The surface this binder covers is a stretch of helices on a lysozyme inhibitor LprI family protein from Rhizobium. Tryptophans and small side chains make up much of it, with charged residues around them.

The target sequence: MDKSDGSNAAWGGCGQQWLKREDDKLNATWKKVFEQATGQTKTDLLAEQRLWNTYKEGSCQLYANGDWGAERAVLDYVSCRAGVIDKRITDLESYGELFKGN

The starting design, an 85-residue minibinder: QLSAGSARRIRERVRRMLRRYEDRAGEYISRSLFDQFKPFTLDVIDILIKAGDEEEIEKAIAVFDAEMEKRLAAARRRAERRAAR

Here is the predicted structure of the unmutated complex.
Amino acid sequence: MDKSDGSNAAWGGCGQQWLKREDDKLNATWKKVFEQATGQTKTDLLAEQRLWNTYKEGSCQLYANGDWGAERAVLDYVSCRAGVIDKRITDLESYGELFKGN
Amino acid sequence: QLSAGSARRIRERVRRMLRRYEDRAGEYISRSLFDQFKPFTLDVIDILIKAGDEEEIEKAIAVFDAEMEKRLAAARRRAERRAAR
């Protein structure tokens, strides 16, 4: 029960808050962009998002698998996952700009 | 457990560290990702300050500094490879 030191609780809690903020930004961006999509583009975008979610859920796990030490699980995992989400937000925003263009 | 003076000095030290890395953001880390690292770092330090855990504060500062230096080094290697192309 006492396998972590005091900094693990701080790192874990702050990391979850970081990922929560990124998830909230993604969800807001997704709603806006998906609303703008029509026809076959809307169907394809939904399929793409489903595939991306599967990738996100598997992403960055190598940092948290026990092979790389506690600091990797606390810092590198969270920053890796946050980066994955951030790139998707950027890509979705690009789609949104395309949909607005004409 | 930490005096108000000690807490202020630690926070200022951490802010100076973050400013140093921020001034070079764009070279080794996207601005968006750095803007996420900054509140994360400050939140961790604030929790440790409230706990009064000076040893853990020093460890946390070292971890953040090492992570940023690692990213900076990787960016330098990438730039060197592009220039040698």

Every structure and binding outcome here is predicted, and none is measured.

The binder meets the target with its second and third helices. Its F37, F40 and F64 lie against a patch formed by the target's W11, W18 and L75, while V44, I47 and L48 cover the area around the target's A10. Each variant is built on and compared with the baseline, meaning the best design so far. Substitutions are always in the binder.

With L33→H in helix 2 and E67→Y in helix 3, the complex is predicted to be more tightly bound. H33 rests against the target's W18 and S79, which leucine only grazed. Y67 keeps the contact with the target's L75, hydrogen bonds to S79, and removes a negative charge from beside D76. Either substitution could be responsible, and both enter the baseline.

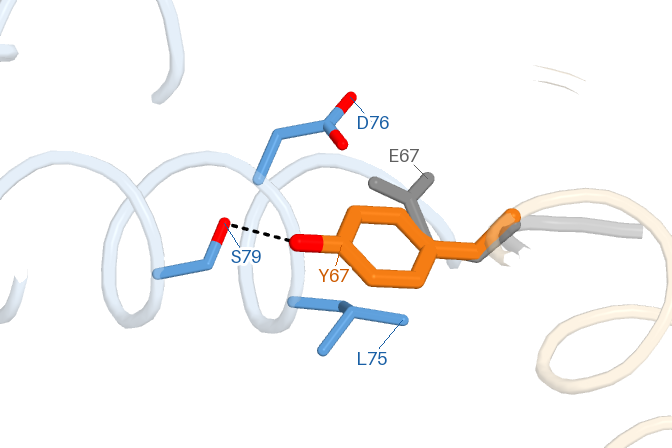
E67→Y beside the target's L75, D76 and S79, with the old side chain gray, the new one orange and target residues blue. The close-ups each come from a single predicted structure, whose polar contacts are dashed; the text follows the consensus of the predictions, so the two can differ.

Carrying Q36→I and D43→T, both in helix 2, the modelled complex appears far less stable than the baseline. Q36 lay on the target's W18 and hydrogen bonded to R21, something an isoleucine side chain cannot do. D43 only brushed the target's C14 and Q17. That makes position 36 the likelier cause, but the variant has no reliable pose to inspect.

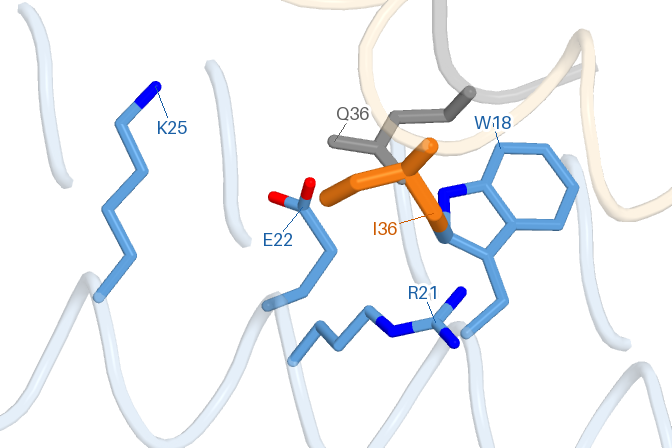
Q36→I near the target's W18, R21, E22 and K25.

Upon F37→A, F64→Q and K70→H, the complex is expected to form much less readily. The two phenylalanines covered the target's W18, L75 and W11, and K70 made a salt bridge with its D76. Losing both rings and a full positive charge could hurt in several ways, and the binder's placement becomes too uncertain to separate them.

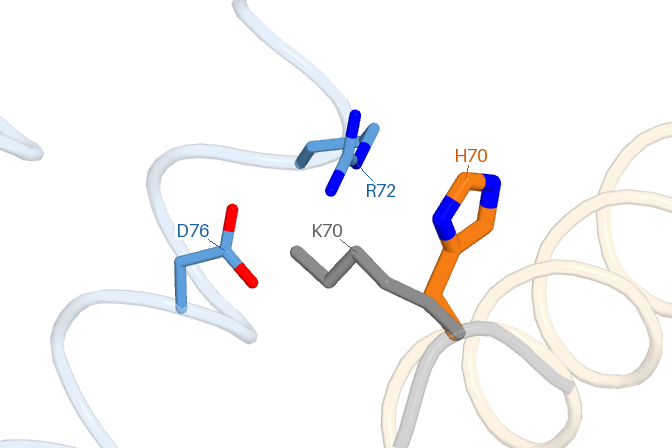
K70→H, laid onto the earlier pose, near the target's R72 and D76.

With F37→W and I47→Y, predicted binding suffers. The larger rings reach the same target residues as before: W18 and L75 from position 37, and A10 from 47. Meanwhile, the binder's Q36 trades its hydrogen bonds to R21 for one to W18. The extra bulk may shift helix 2, though the contacts offer no clear explanation.

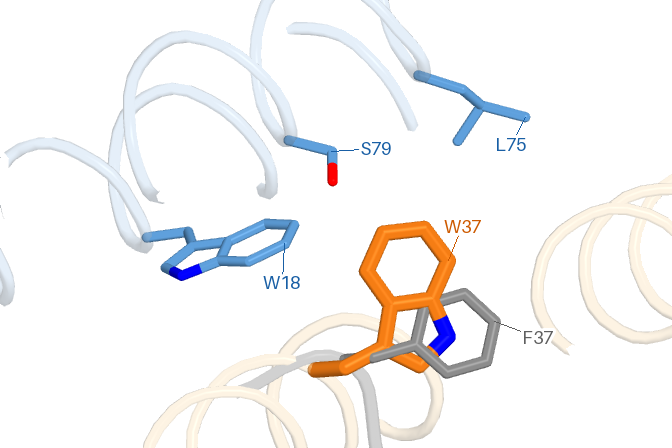
F37→W against the target's W18, L75 and S79.

With H33→L and I47→N, the modelled complex seems more loosely bound, and its pose is uncertain. The first substitution removes the histidine that lay on the target's W18 and S79. The second puts a polar amide where isoleucine covered A10, probably a poor match for alanine's methyl group.

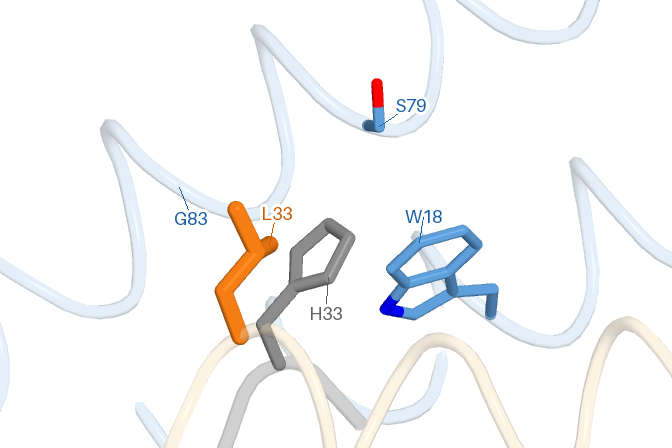
H33→L near the target's W18, S79 and G83.

Carrying F64→W alone, the complex is predicted to be far less stable. F64 sits in helix 3 against the target's W11, and with tryptophan there, no dependable binding pose emerges. Since both side chains are aromatic, the likely problem is that the larger ring does not fit.

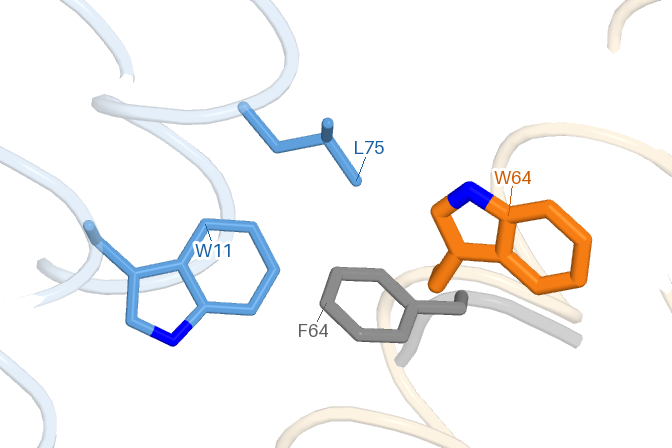
F64→W beside the target's W11 and L75.

Upon F37→P and F40→Y, the complex is expected to form much less readily, and the binder finds no convincing position. Proline removes the ring from the target's W18 and L75 and tends to disrupt a helix. Tyrosine adds a hydroxyl to F40, which nestles among the target's W11, C14, G15, W18 and L75. Either could spoil this largely nonpolar contact.

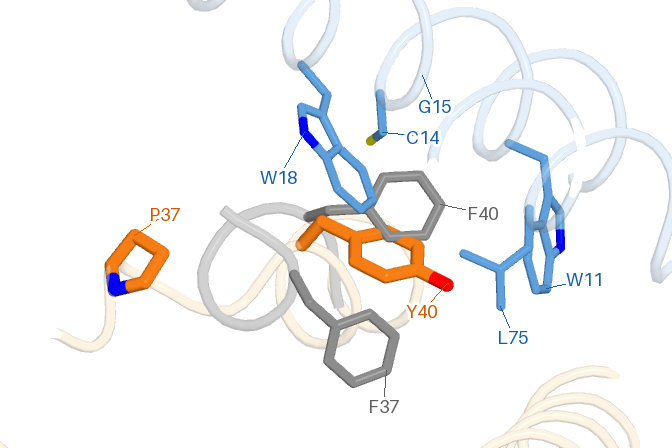
F40→Y and F37→P, laid onto the earlier pose, near the target's W11, C14, G15, W18 and L75.

For Q36→F, D43→I and K70→Y, computed binding suffers badly. Q36 can no longer offer its amide to the target's R21, the salt bridge from K70 to D76 is gone, and the marginal D43 turns hydrophobic. No trustworthy pose remains, but the result suggests that greasier side chains are no easy replacement for polar partners.

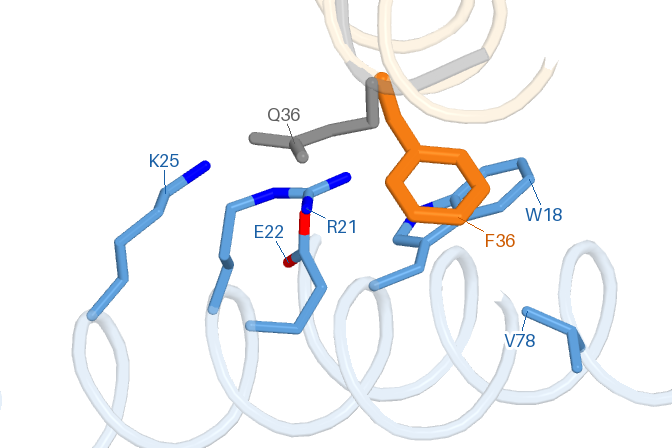
Q36→F, laid onto the earlier pose, near the target's W18, R21, E22, K25 and V78.

With R15→E, K59→R and K70→R, the modelled complex seems more tightly bound. Position 15, in helix 1, makes no lasting target contact either way, and position 59 loses a faint touch on the target's E71. R70 keeps the salt bridge to D76 and now lies against the target's R72, despite their like charges. Arginine's flat end group can stack this way, which may help, though its effect is not isolated. All three join the baseline.

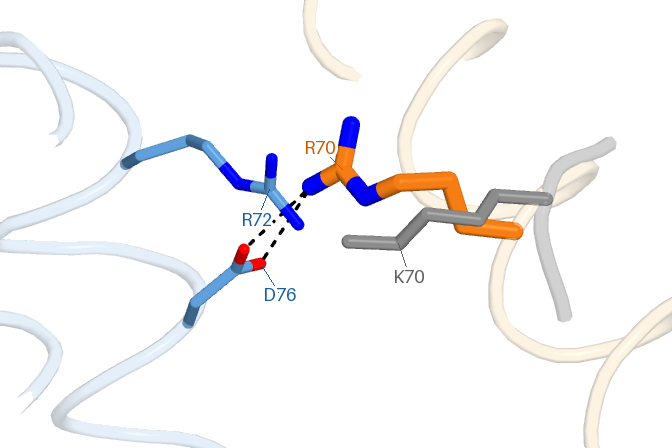
K70→R beside the target's R72 and D76.

Carrying I29→M and I47→L, the predicted complex appears more stable than the baseline. M29, in the loop before helix 2, just reaches the target's S79. L47 covers the target's A10, as isoleucine did, and extends to C14. The binder's H33 also gains a hydrogen bond to the backbone of S79, and Q36 gains one to D86. Helix 2 may be better seated, and both substitutions are kept.

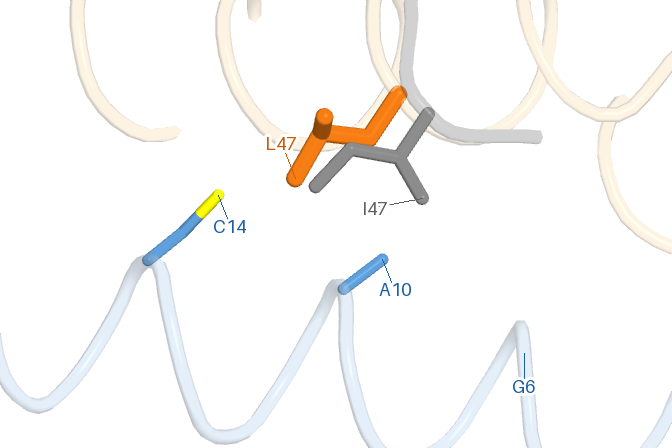
I47→L near the target's G6, A10 and C14.

Upon S32→N and F64→M, the complex is expected to form much less readily. S32 hydrogen bonded to the target's D86, which asparagine hardly reaches. F64 by now touches both W11 and L75 on the target, whereas methionine holds only W11. Each substitution gives something up.

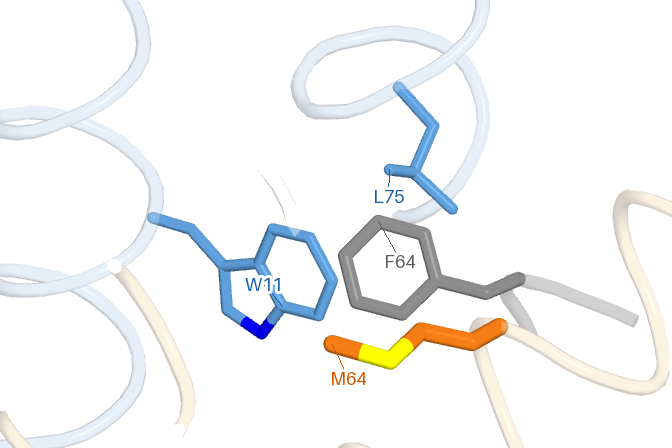
F64→M beside the target's W11 and L75.

With R31→E, predicted binding suffers badly. Neither side chain at this helix 2 position makes steady contact with the target, although the binder's Y67 loses its packing against S79. The charge reversal may act indirectly, but the contacts do not account for so large a drop.

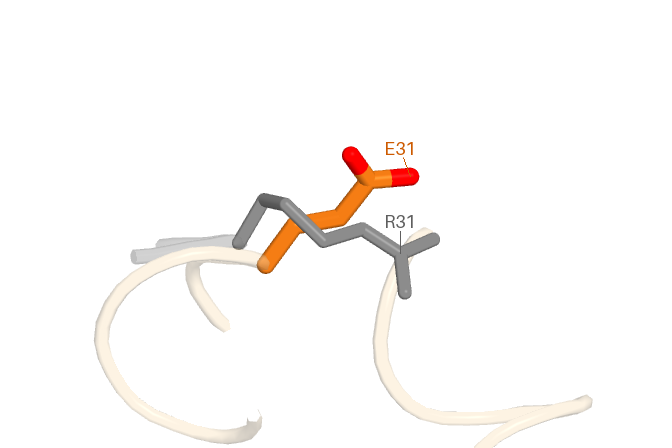
R31→E, with no target residue close enough to draw.

With P39→D, the modelled complex seems more tightly bound. This position also has no steady target contact before or after, so the interface does not explain the gain. Proline lacks the backbone hydrogen that a helix uses for bonding, and replacing it may steady helix 2 right next to F40. D39 goes into the baseline.

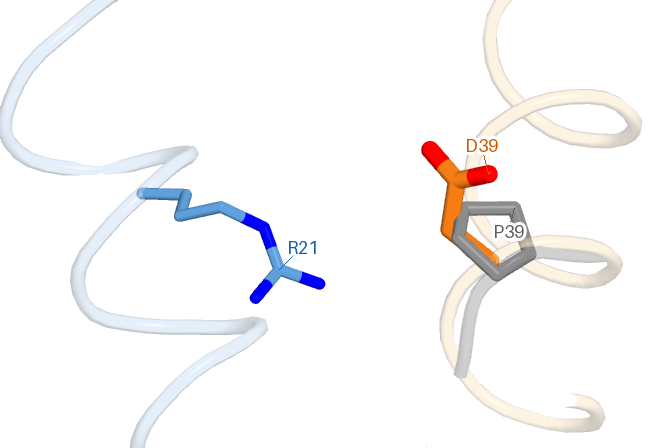
P39→D near the target's R21.

Carrying F64→M on its own, the predicted complex appears less stable than the baseline. Methionine again keeps the target's W11 and loses L75, suggesting that a flexible chain cannot span them as phenylalanine does. The drop is smaller than when S32→N came with it, hinting that S32 matters too, although the baselines differ.

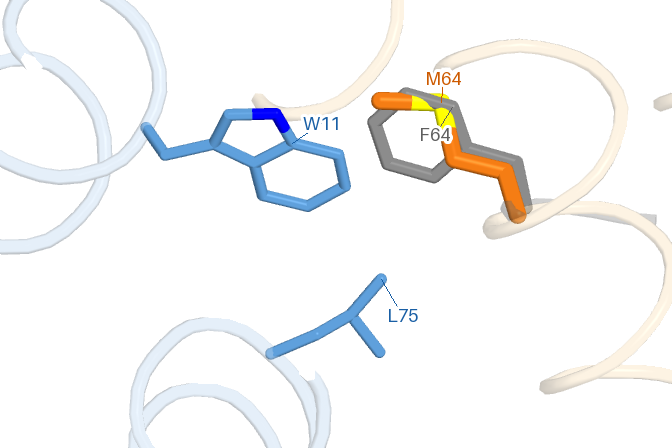
F64→M against the target's W11 and L75.

Upon Y67→E and R78→A, the complex is expected to form much less readily. Tyrosine lay across the target's L75, D76 and S79 and hydrogen bonded to the serine. Glutamate retains only L75 and brings a negative charge back beside D76. Position 78 has no steady target contact, so 67 is the likelier cause.

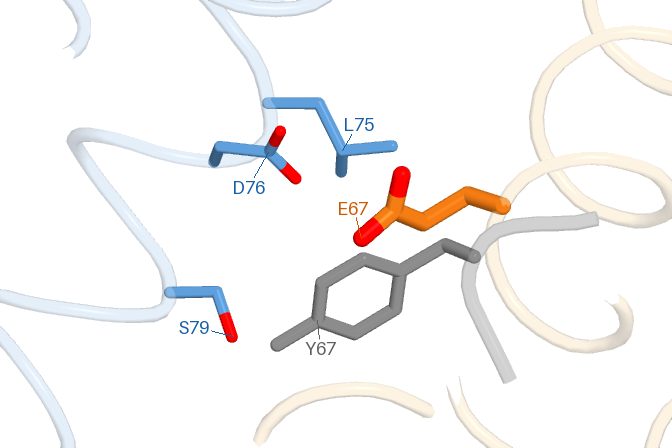
Y67→E beside the target's L75, D76 and S79.

For A60→F and Y67→D, computed binding suffers badly. Aspartate loses all of tyrosine's packing and again sets an acid near the target's D76. F60 touches the target's W11, as alanine did, but the binder's F40 and F64 both lose hold of that tryptophan, and F64 also leaves L75. Crowding and repulsion may both contribute.

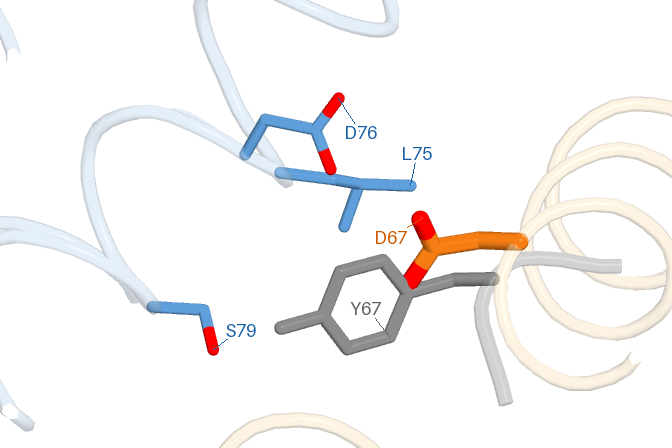
Y67→D near the target's L75, D76 and S79.

With F40→W and L47→R, the modelled complex seems more loosely bound. W40 keeps phenylalanine's partners, reaches the target's V78 and hydrogen bonds to the backbone of W11. R47 still touches the target's A10 but puts a charge by that nonpolar spot. Elsewhere, the binder's E56 loses the target's S7, and Q36 stops packing on E22. New contacts at one position do not guarantee a better complex.

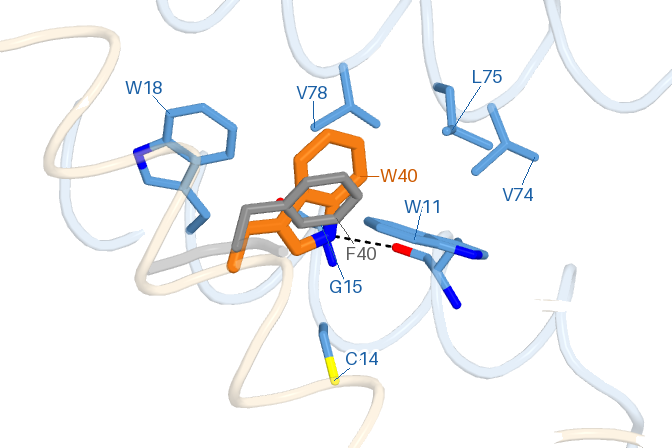
F40→W among the target's W11, C14, G15, W18, V74, L75 and V78.

The best design overall is the baseline reached with P39→D, which is predicted to bind far better than the start and has a confidently modelled interface. It carries R15→E, I29→M, L33→H, P39→D, I47→L, K59→R, E67→Y and K70→R.

Its sequence: QLSAGSARRIRERVERMLRRYEDRAGEYMSRSHFDQFKDFTLDVIDLLIKAGDEEEIERAIAVFDAYMERRLAAARRRAERRAAR

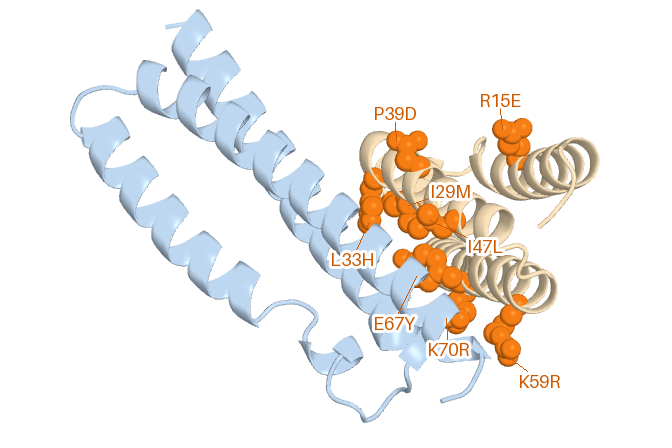
The whole final complex, with the target pale blue, the binder pale orange and side chains that differ from the start as orange spheres.

Against this target, the predictions favor phenylalanines at binder positions 37, 40 and 64, covering the target's W11, W18 and L75. The evidence is cleanest at 64, where tryptophan and methionine each fare worse alone. Around this core, the favored design has a small residue at 60 and aliphatic side chains at 44, 47 and 48, over the target's A10 and C14.

Toward the rim, the predictions favor side chains that can both pack and make polar contacts: H33 and Y67 at the target's S79, Q36 at W18, E22 and D86, and R70 at D76. The binder's S30 and S32 also hydrogen bond to D86, while E55 and E56 meet the target's K3 and S7. Most of these preferences rest on grouped substitutions or the final model alone.

The choices to avoid appear to be oversized rings in the core, acids facing the target's D76, hydrophobic replacements at 36, polar or charged ones at 47, and proline within helix 2. Positions without steady contact deserve care too, since the predictions favor arginine over glutamate at 31 and aspartate over proline at 39.